The target was a metalloregulator ArsR/SmtB family transcription factor from Ectobacillus ponti.

Target sequence: MMEEYYAAEIQYVEGADILKALGHPIRLHLVNLLLKEGKANVKTLHTKLDLPQSTVSLHLAKLRYHNLVKGTRSGLEMYYEIADERISKIIKSIG

Starting binder sequence: MSEEEKVAALFVKIFKKDGVEDAEKHAEALLEYVKKQPEIYEAVKAVANGEEVSEDRLEEVYESIAEYLESNGLDAAFLGLYVVLMQ

Computed backbone of the complex, before any changes:
């Protein structure tokens, strides 16, 4: 049983990474806000959260790195939206 | 490669992650900004050399470069910054 779980650990790595990426109050707030807004740039997000723009950008980068959020580039500006359909279900479950 | 050239190469990666055009030009400008901050520049040289840098020092480096990116409207470089520095 224990050895079987260790041998199958790879199949849980993605799930663990997703949960770690969501495991921060600011990132949970960001994904909830994006679910409501659909698509938003960092100026909208940091204003609504009342947080510094660079702080919001860091958390968005982490969400993007884990493919939970996607960014669409327009020149030097980025627009963000939810990229993983599981986010809606996760937020509903804890909320 | 010199330490300065290694830092420049590191900065080019920041801008290339999301395909920011003229990445070398942006990296050169960022290098000049960072060089004016001796403690930040020493830490970035350590990162470029593959040396261990404390989490507190990496946060200081992140805050300095993030301020530069924000002040210059370079939102498209933040994923690259995260990947190069925080990963």
């Amino acid at each position: 049983m224990m050895e079987e779980y260790y041998a199958a650990e790879i199949q849980y790595v993605e799930g663990a990474d997703i949960l770690k990426a969501l495991g921060h109050p600011i990132r949970l707030h960001l994904v909830n806000l994006l679910l409501k807004e659909g698509k938003a740039n960092v100026k909208t997000l940091h204003t609504k959260l009342d947080l510094p723009q660079s702080t919001v950008s860091l958390h968005l980068a982490k969400l993007r790195y884990h493919n939970l959020v996607k960014g669409t580039r327009s020149g030097l500006e980025m627009y963000y939206e939810i990229a993983d359909e599981r986010i809606s279900k996760i937020i509903k479950s804890i909320g | 490669m010199s330490e300065e050239e290694k830092v420049a190469a590191l900065f080019v990666k920041i801008f290339k992650k999301d395909g920011v055009e003229d990445a070398e030009k942006h990296a050169e400008a960022l290098l000049e900004y960072v060089k004016k901050q001796p403690e930040i520049y020493e830490a970035v040289k350590a990162v470029a050399n593959g040396e261990e840098v404390s989490e507190d020092r990496l946060e200081e480096v992140y805050e300095s470069i993030a301020e530069y990116l924000e002040s210059n409207g370079l939102d498209a470089a933040f994923l690259g910054l995260y990947v190069v520095l925080m990963q």

All structures and effects described here were computed by structure prediction, and none was measured in the laboratory.

The first design carried the binder mutation D75→E, which was predicted to weaken binding greatly. D75 lay in a loop and formed a backbone-to-backbone hydrogen bond with target L76. With glutamate there, the binder could not be placed reliably. The charge was unchanged, so the extra side-chain length may not have suited this loop. The starting binder remained the working design.

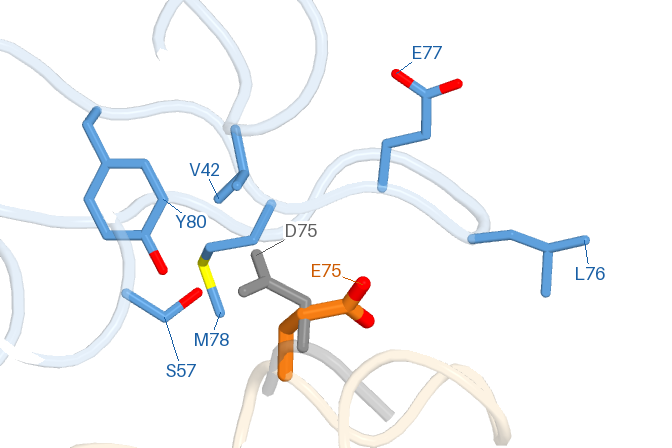
Binder D75→E near target L76, M78 and Y80, with the old side chain in gray, the new one in orange and target residues in blue. The close-ups each come from a single predicted structure, whose polar contacts are dashed; the text follows the consensus of the predictions, so the two can differ.

E70→N, in the binder's fourth helix, ranked better and became the working design. Like the glutamate, the shorter, neutral asparagine rested against target Q53. Elsewhere, binder E63 gained a hydrogen bond to target S54, while binder L74 and D75 let go of target L76, and binder D18 lost its backbone hydrogen bond to target R73. The gain may have come from a small adjustment in how the helix sat.

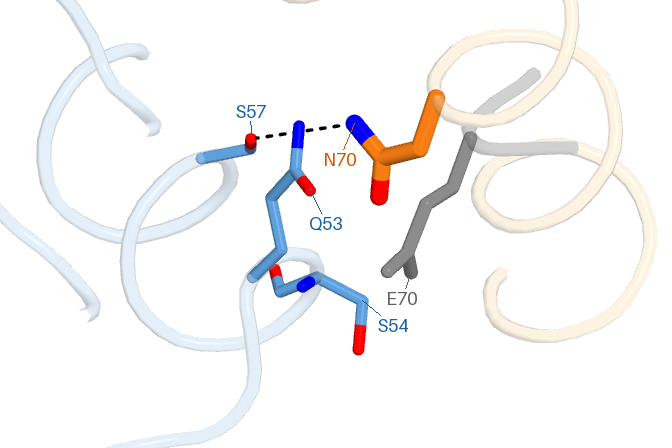
Binder E70→N beside target Q53, S54 and S57.

With Y82→R, in the binder's fifth helix, computed binding went down sharply. The tyrosine had lain against target A61, K62 and Y65, whereas the arginine design had no dependable binding arrangement. Arginine probably lost the broad contact of the ring, and it would also have brought a positive charge close to target K62.

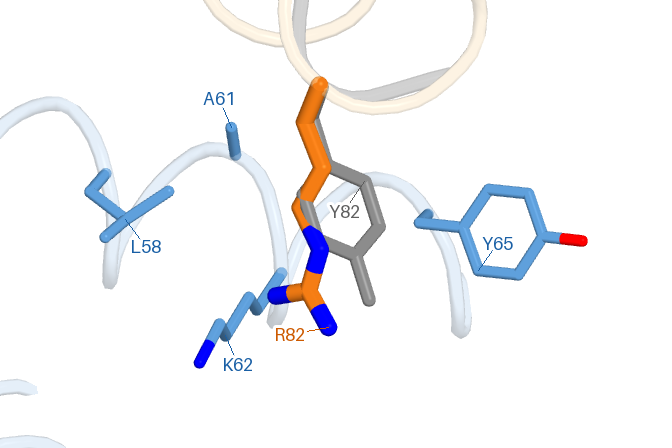
Binder Y82→R, overlaid on the earlier pose, with target L58, A61, K62 and Y65.

Y82→H also ranked far worse, again leaving the binder's position uncertain. Histidine kept an aromatic ring, but a smaller and more polar one. Together, the two substitutions suggested that the patch around target A61 and Y65 needed a large, mostly hydrophobic surface to cover it, and Y82 stayed.

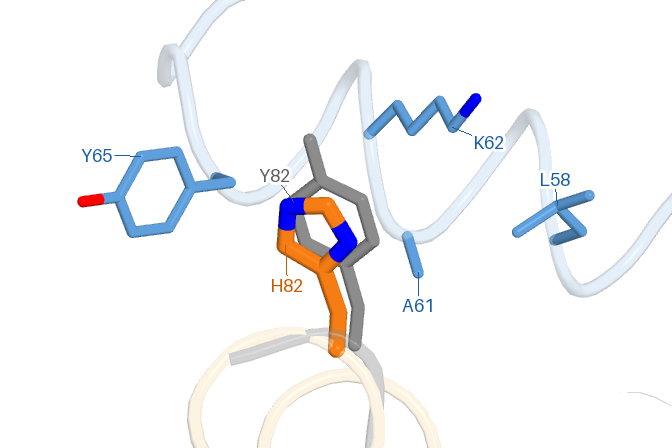
Binder Y82→H among target L58, A61, K62 and Y65.

The predicted effect of E21→T, in a binder loop, was negative. Neither side chain made a lasting contact with the target, although binder Y62 lost a hydrogen bond to the backbone of target L58. Any influence on that bond was presumably indirect.

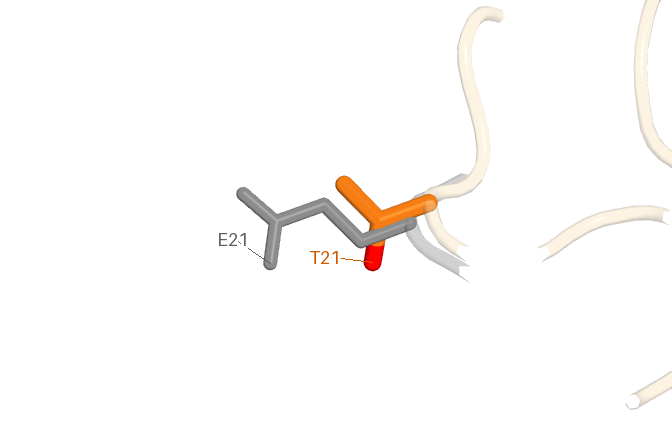
Binder E21→T, with no target residue near enough to be shown.

Reversing the charge at the same position with E21→K likewise ranked worse. Lysine also stayed clear of the target, and the contacts offered no explanation. Both mutations removed a negative charge, which may have mattered within the binder or at long range, so E21 was retained.

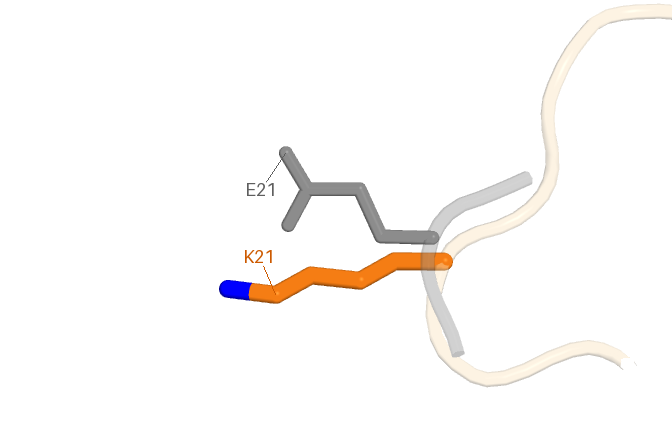
Binder E21→K, with no target residue in drawing range.

D18→T, in the binder's first helix, was predicted to weaken binding severely. The aspartate had formed a salt bridge with target R64, and the threonine design yielded no trustworthy complex. Threonine could not supply that charge pairing, but as a branched residue it might also have disturbed the binder's own helix.

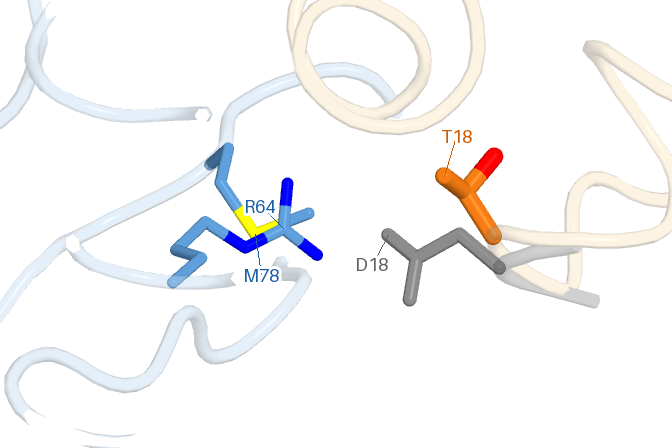
Binder D18→T, overlaid on the earlier pose, near target R64 and M78.

Computed binding went up with F78→H, in the loop following the binder's fourth helix, and the mutation joined E70→N in the working design. The phenylalanine had leaned on target S57. In the new complex the binder shifted, and H78 lay against target M78 and made backbone hydrogen bonding contacts with target R64 and Y80. Binder E55 and E59 gained salt bridges to target K62, and E59 also met target L58. In exchange, binder D18 lost its salt bridge to target R64, and binder Y62 lost its hydrogen bonds to the backbone of target S54 and L58. The benefit probably belonged to the whole rearrangement, which a smaller, more polar ring may have allowed.

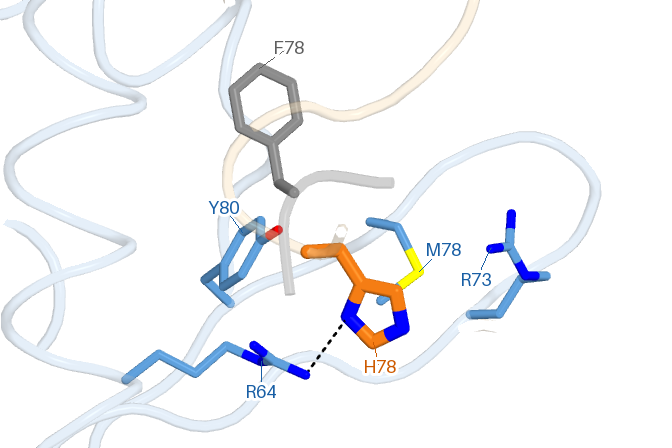
Binder F78→H, with the old binder overlaid on the new pose, beside target R64, R73, M78 and Y80.

E59→R, in the fourth helix, ranked far worse. The glutamate had rested on target L58 while pairing with target K62, and with arginine no convincing docked arrangement emerged. Replacing an attraction to the lysine with a repulsion was the likely cause.

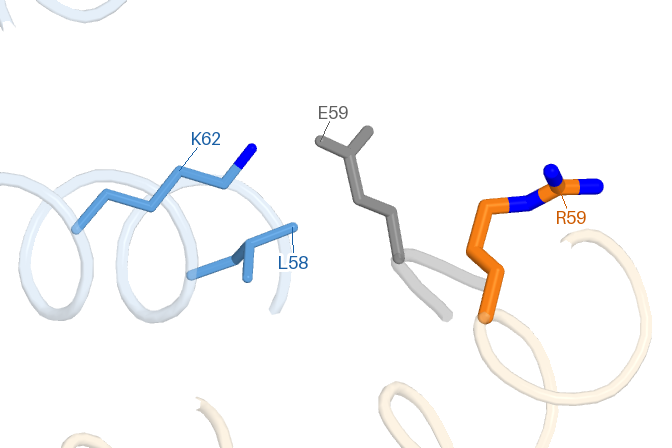
Binder E59→R next to target L58 and K62.

For N70→K, the predicted effect was strongly negative. In the shifted pose, binder N70 both touched target Q53 and hydrogen bonded to target S57. Lysine left the binding geometry unresolved. Since asparagine had also outranked glutamate here, this site seemed to prefer a short, neutral polar group to a longer charged one of either sign.

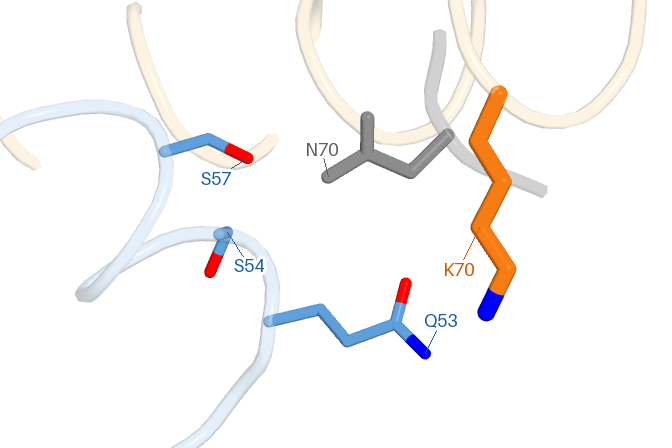
Binder N70→K facing target Q53, S54 and S57.

Computed binding fell steeply with E67→I, also in the fourth helix. Both side chains only grazed target S54, but other contacts changed. Binder D75 lost its hold on target Y80, and binder Y62 lost a hydrogen bond to the backbone of target S57. Meanwhile, binder H78 met target S57, and binder L79 settled against target R64 and Y65. A branched hydrophobic residue at this polar edge may have unsettled the pose, though its own contact explained little.

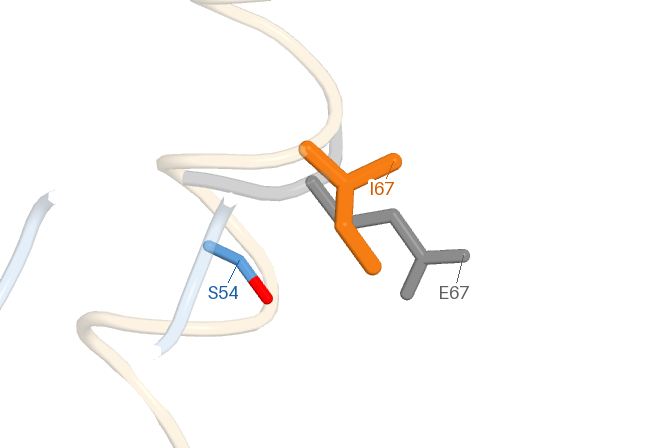
Binder E67→I near target S54.

The loop mutation A77→W ranked much worse. Alanine had nestled against target S57 and L60, and the tryptophan design could not be docked with any certainty. Most likely, the space that held a methyl group had no room for a double ring.

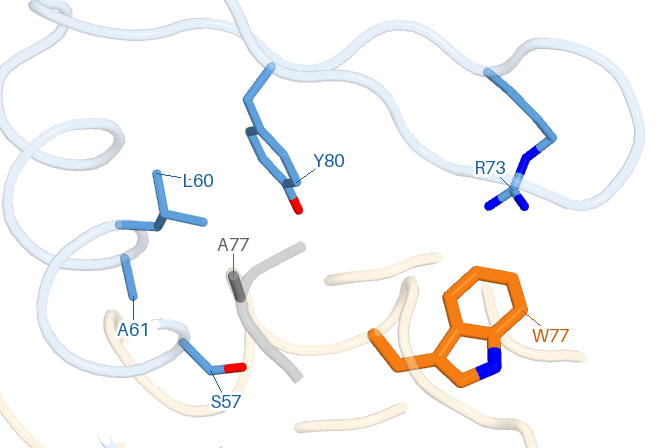
Binder A77→W, overlaid on the earlier pose, among target S57, L60, A61, R73 and Y80.

D18→N was predicted to weaken binding markedly. By now binder D18 had no persistent contact with the target, and asparagine made none either. Even so, binder N70 lost its hydrogen bond to target S57, and binder A77 traded its packing against target S57 and L60 for contact with A61 and a backbone hydrogen bond to S57. Binder Y62 also gained a hydrogen bond to that serine. The old salt bridge could therefore not account for both results at position 18. The aspartate may have supported the binder's structure or contributed charge from a distance.

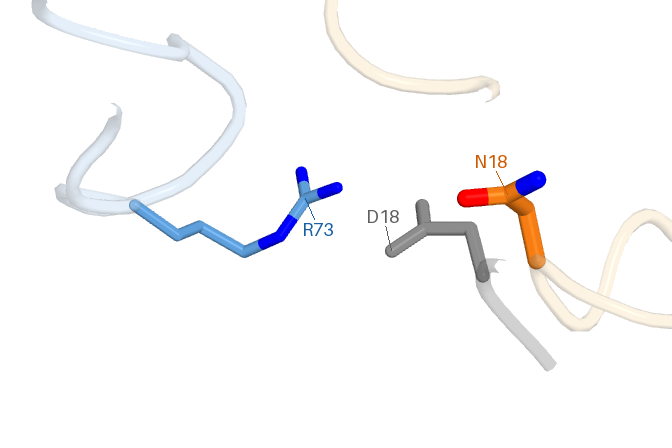
Binder D18→N with target R73.

Y62→F, in the fourth helix, was predicted to strengthen binding and was carried into the working design. Phenylalanine kept the ring's contacts with target S57, L58 and A61 but gave up the hydrogen bond to the S57 backbone. Binder Q87 also lost a hydrogen bond to target Y65. The ring appeared to be what mattered, perhaps because burying a hydroxyl cost more than its hydrogen bond returned.

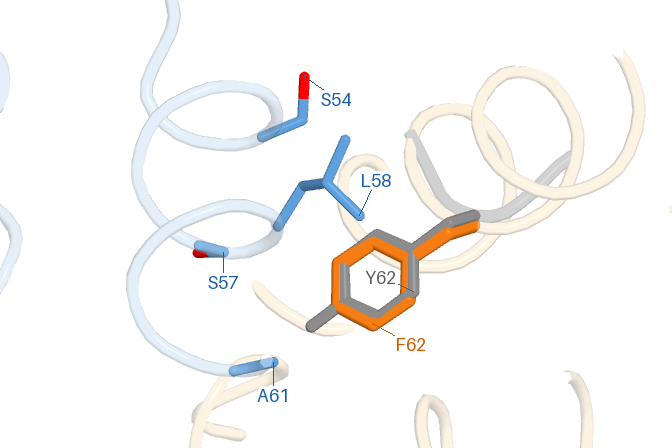
Binder Y62→F against target S54, S57, L58 and A61.

With F62→R, computed binding dropped a long way. Where the ring had covered target S57, L58 and A61, arginine gave no credible interface. Burying a charge against leucine and alanine was probably costly, in keeping with this position's preference for the least polar of the side chains tried.

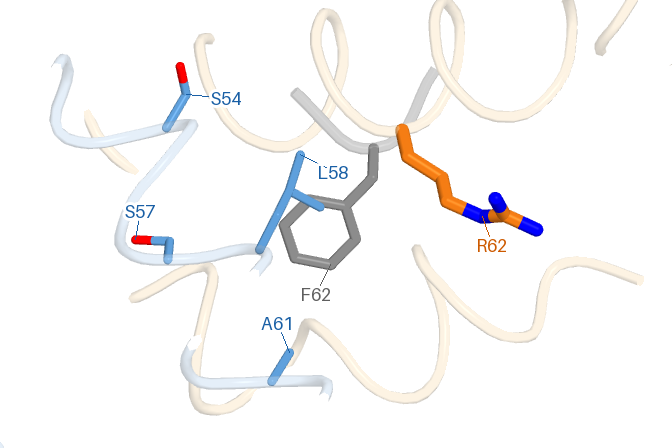
Binder F62→R by target S54, S57, L58 and A61.

Next door, E63→S ranked worse. The glutamate had stretched across target S54, T55 and L58 and hydrogen bonded to T55, whereas serine merely brushed S54. Binder E59 also lost its packing against target K62. Serine was apparently too short to provide either the surface contact or the hydrogen bond.

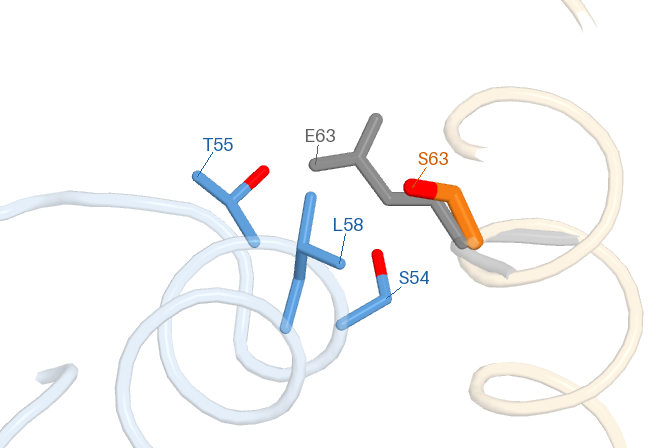
Binder E63→S alongside target S54, T55 and L58.

H78→V had a large negative predicted effect. Histidine had lain against target R64 and M78, with backbone hydrogen bonding to R64 and Y80. Valine instead sat on target S57, as phenylalanine once had. The salt bridge from binder E55 to target K62 disappeared, along with packing of binder E59 on K62 and of binder D75 on target Y80. New contacts from binder A76, L79 and Q87 to target R73, R64 and Y65, respectively, did not compensate. Both hydrophobic residues tried here thus went to S57, suggesting that histidine's polar ring helped hold the loop in its better-ranked position.

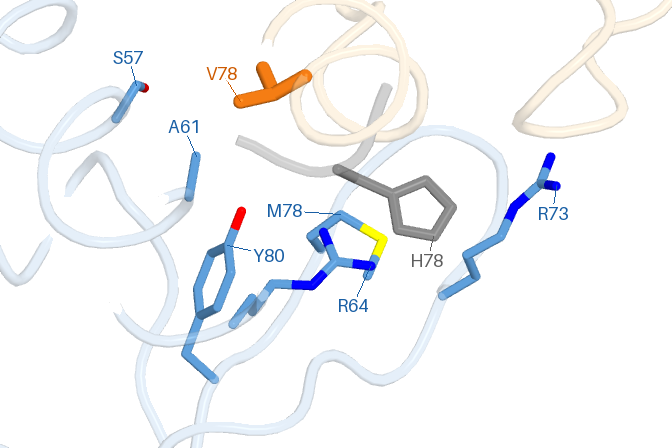
Binder H78→V amid target S57, A61, R64, R73, M78 and Y80.

The best design overall carried E70→N/F78→H/Y62→F. It ranked far better than the starting binder, and its interface was predicted with confidence.

Final binder sequence: MSEEEKVAALFVKIFKKDGVEDAEKHAEALLEYVKKQPEIYEAVKAVANGEEVSEDRLEEVFESIAEYLNSNGLDAAHLGLYVVLMQ

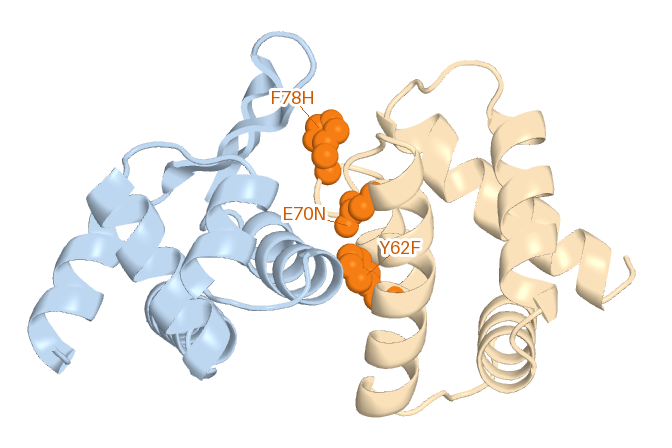
The final complex, with the target in pale blue, the binder in pale orange and the side chains that differ from the start as orange spheres.

Against this target, the predictions favored aromatic cover for the helical face running from S57 to Y65. Binder F62 lay over target S57, L58 and A61, and binder Y82 over L58, A61, K62 and Y65, with binder V83 also touching Y65. Around this core, they favored acidic residues at binder positions 55 and 59 to pair with target K62, a glutamate at 63 long enough to reach target T55, and a short, neutral amide at 70 for target Q53 and S57. In the binder's loop, they favored aspartate at 75 against target M78 and Y80, a small residue at 77 beside target S57 and L60, and histidine at 78 by target R64 and M78.

The changes to avoid, by the same predictions, were positive charge at binder positions 59, 62, 70 and 82, a smaller polar ring at 82, a short side chain at 63, extra length or bulk at 75 and 77, and hydrophobic residues at 67 and 78. The predictions also favored keeping binder D18 and E21, even though neither touched the target steadily in the final complex.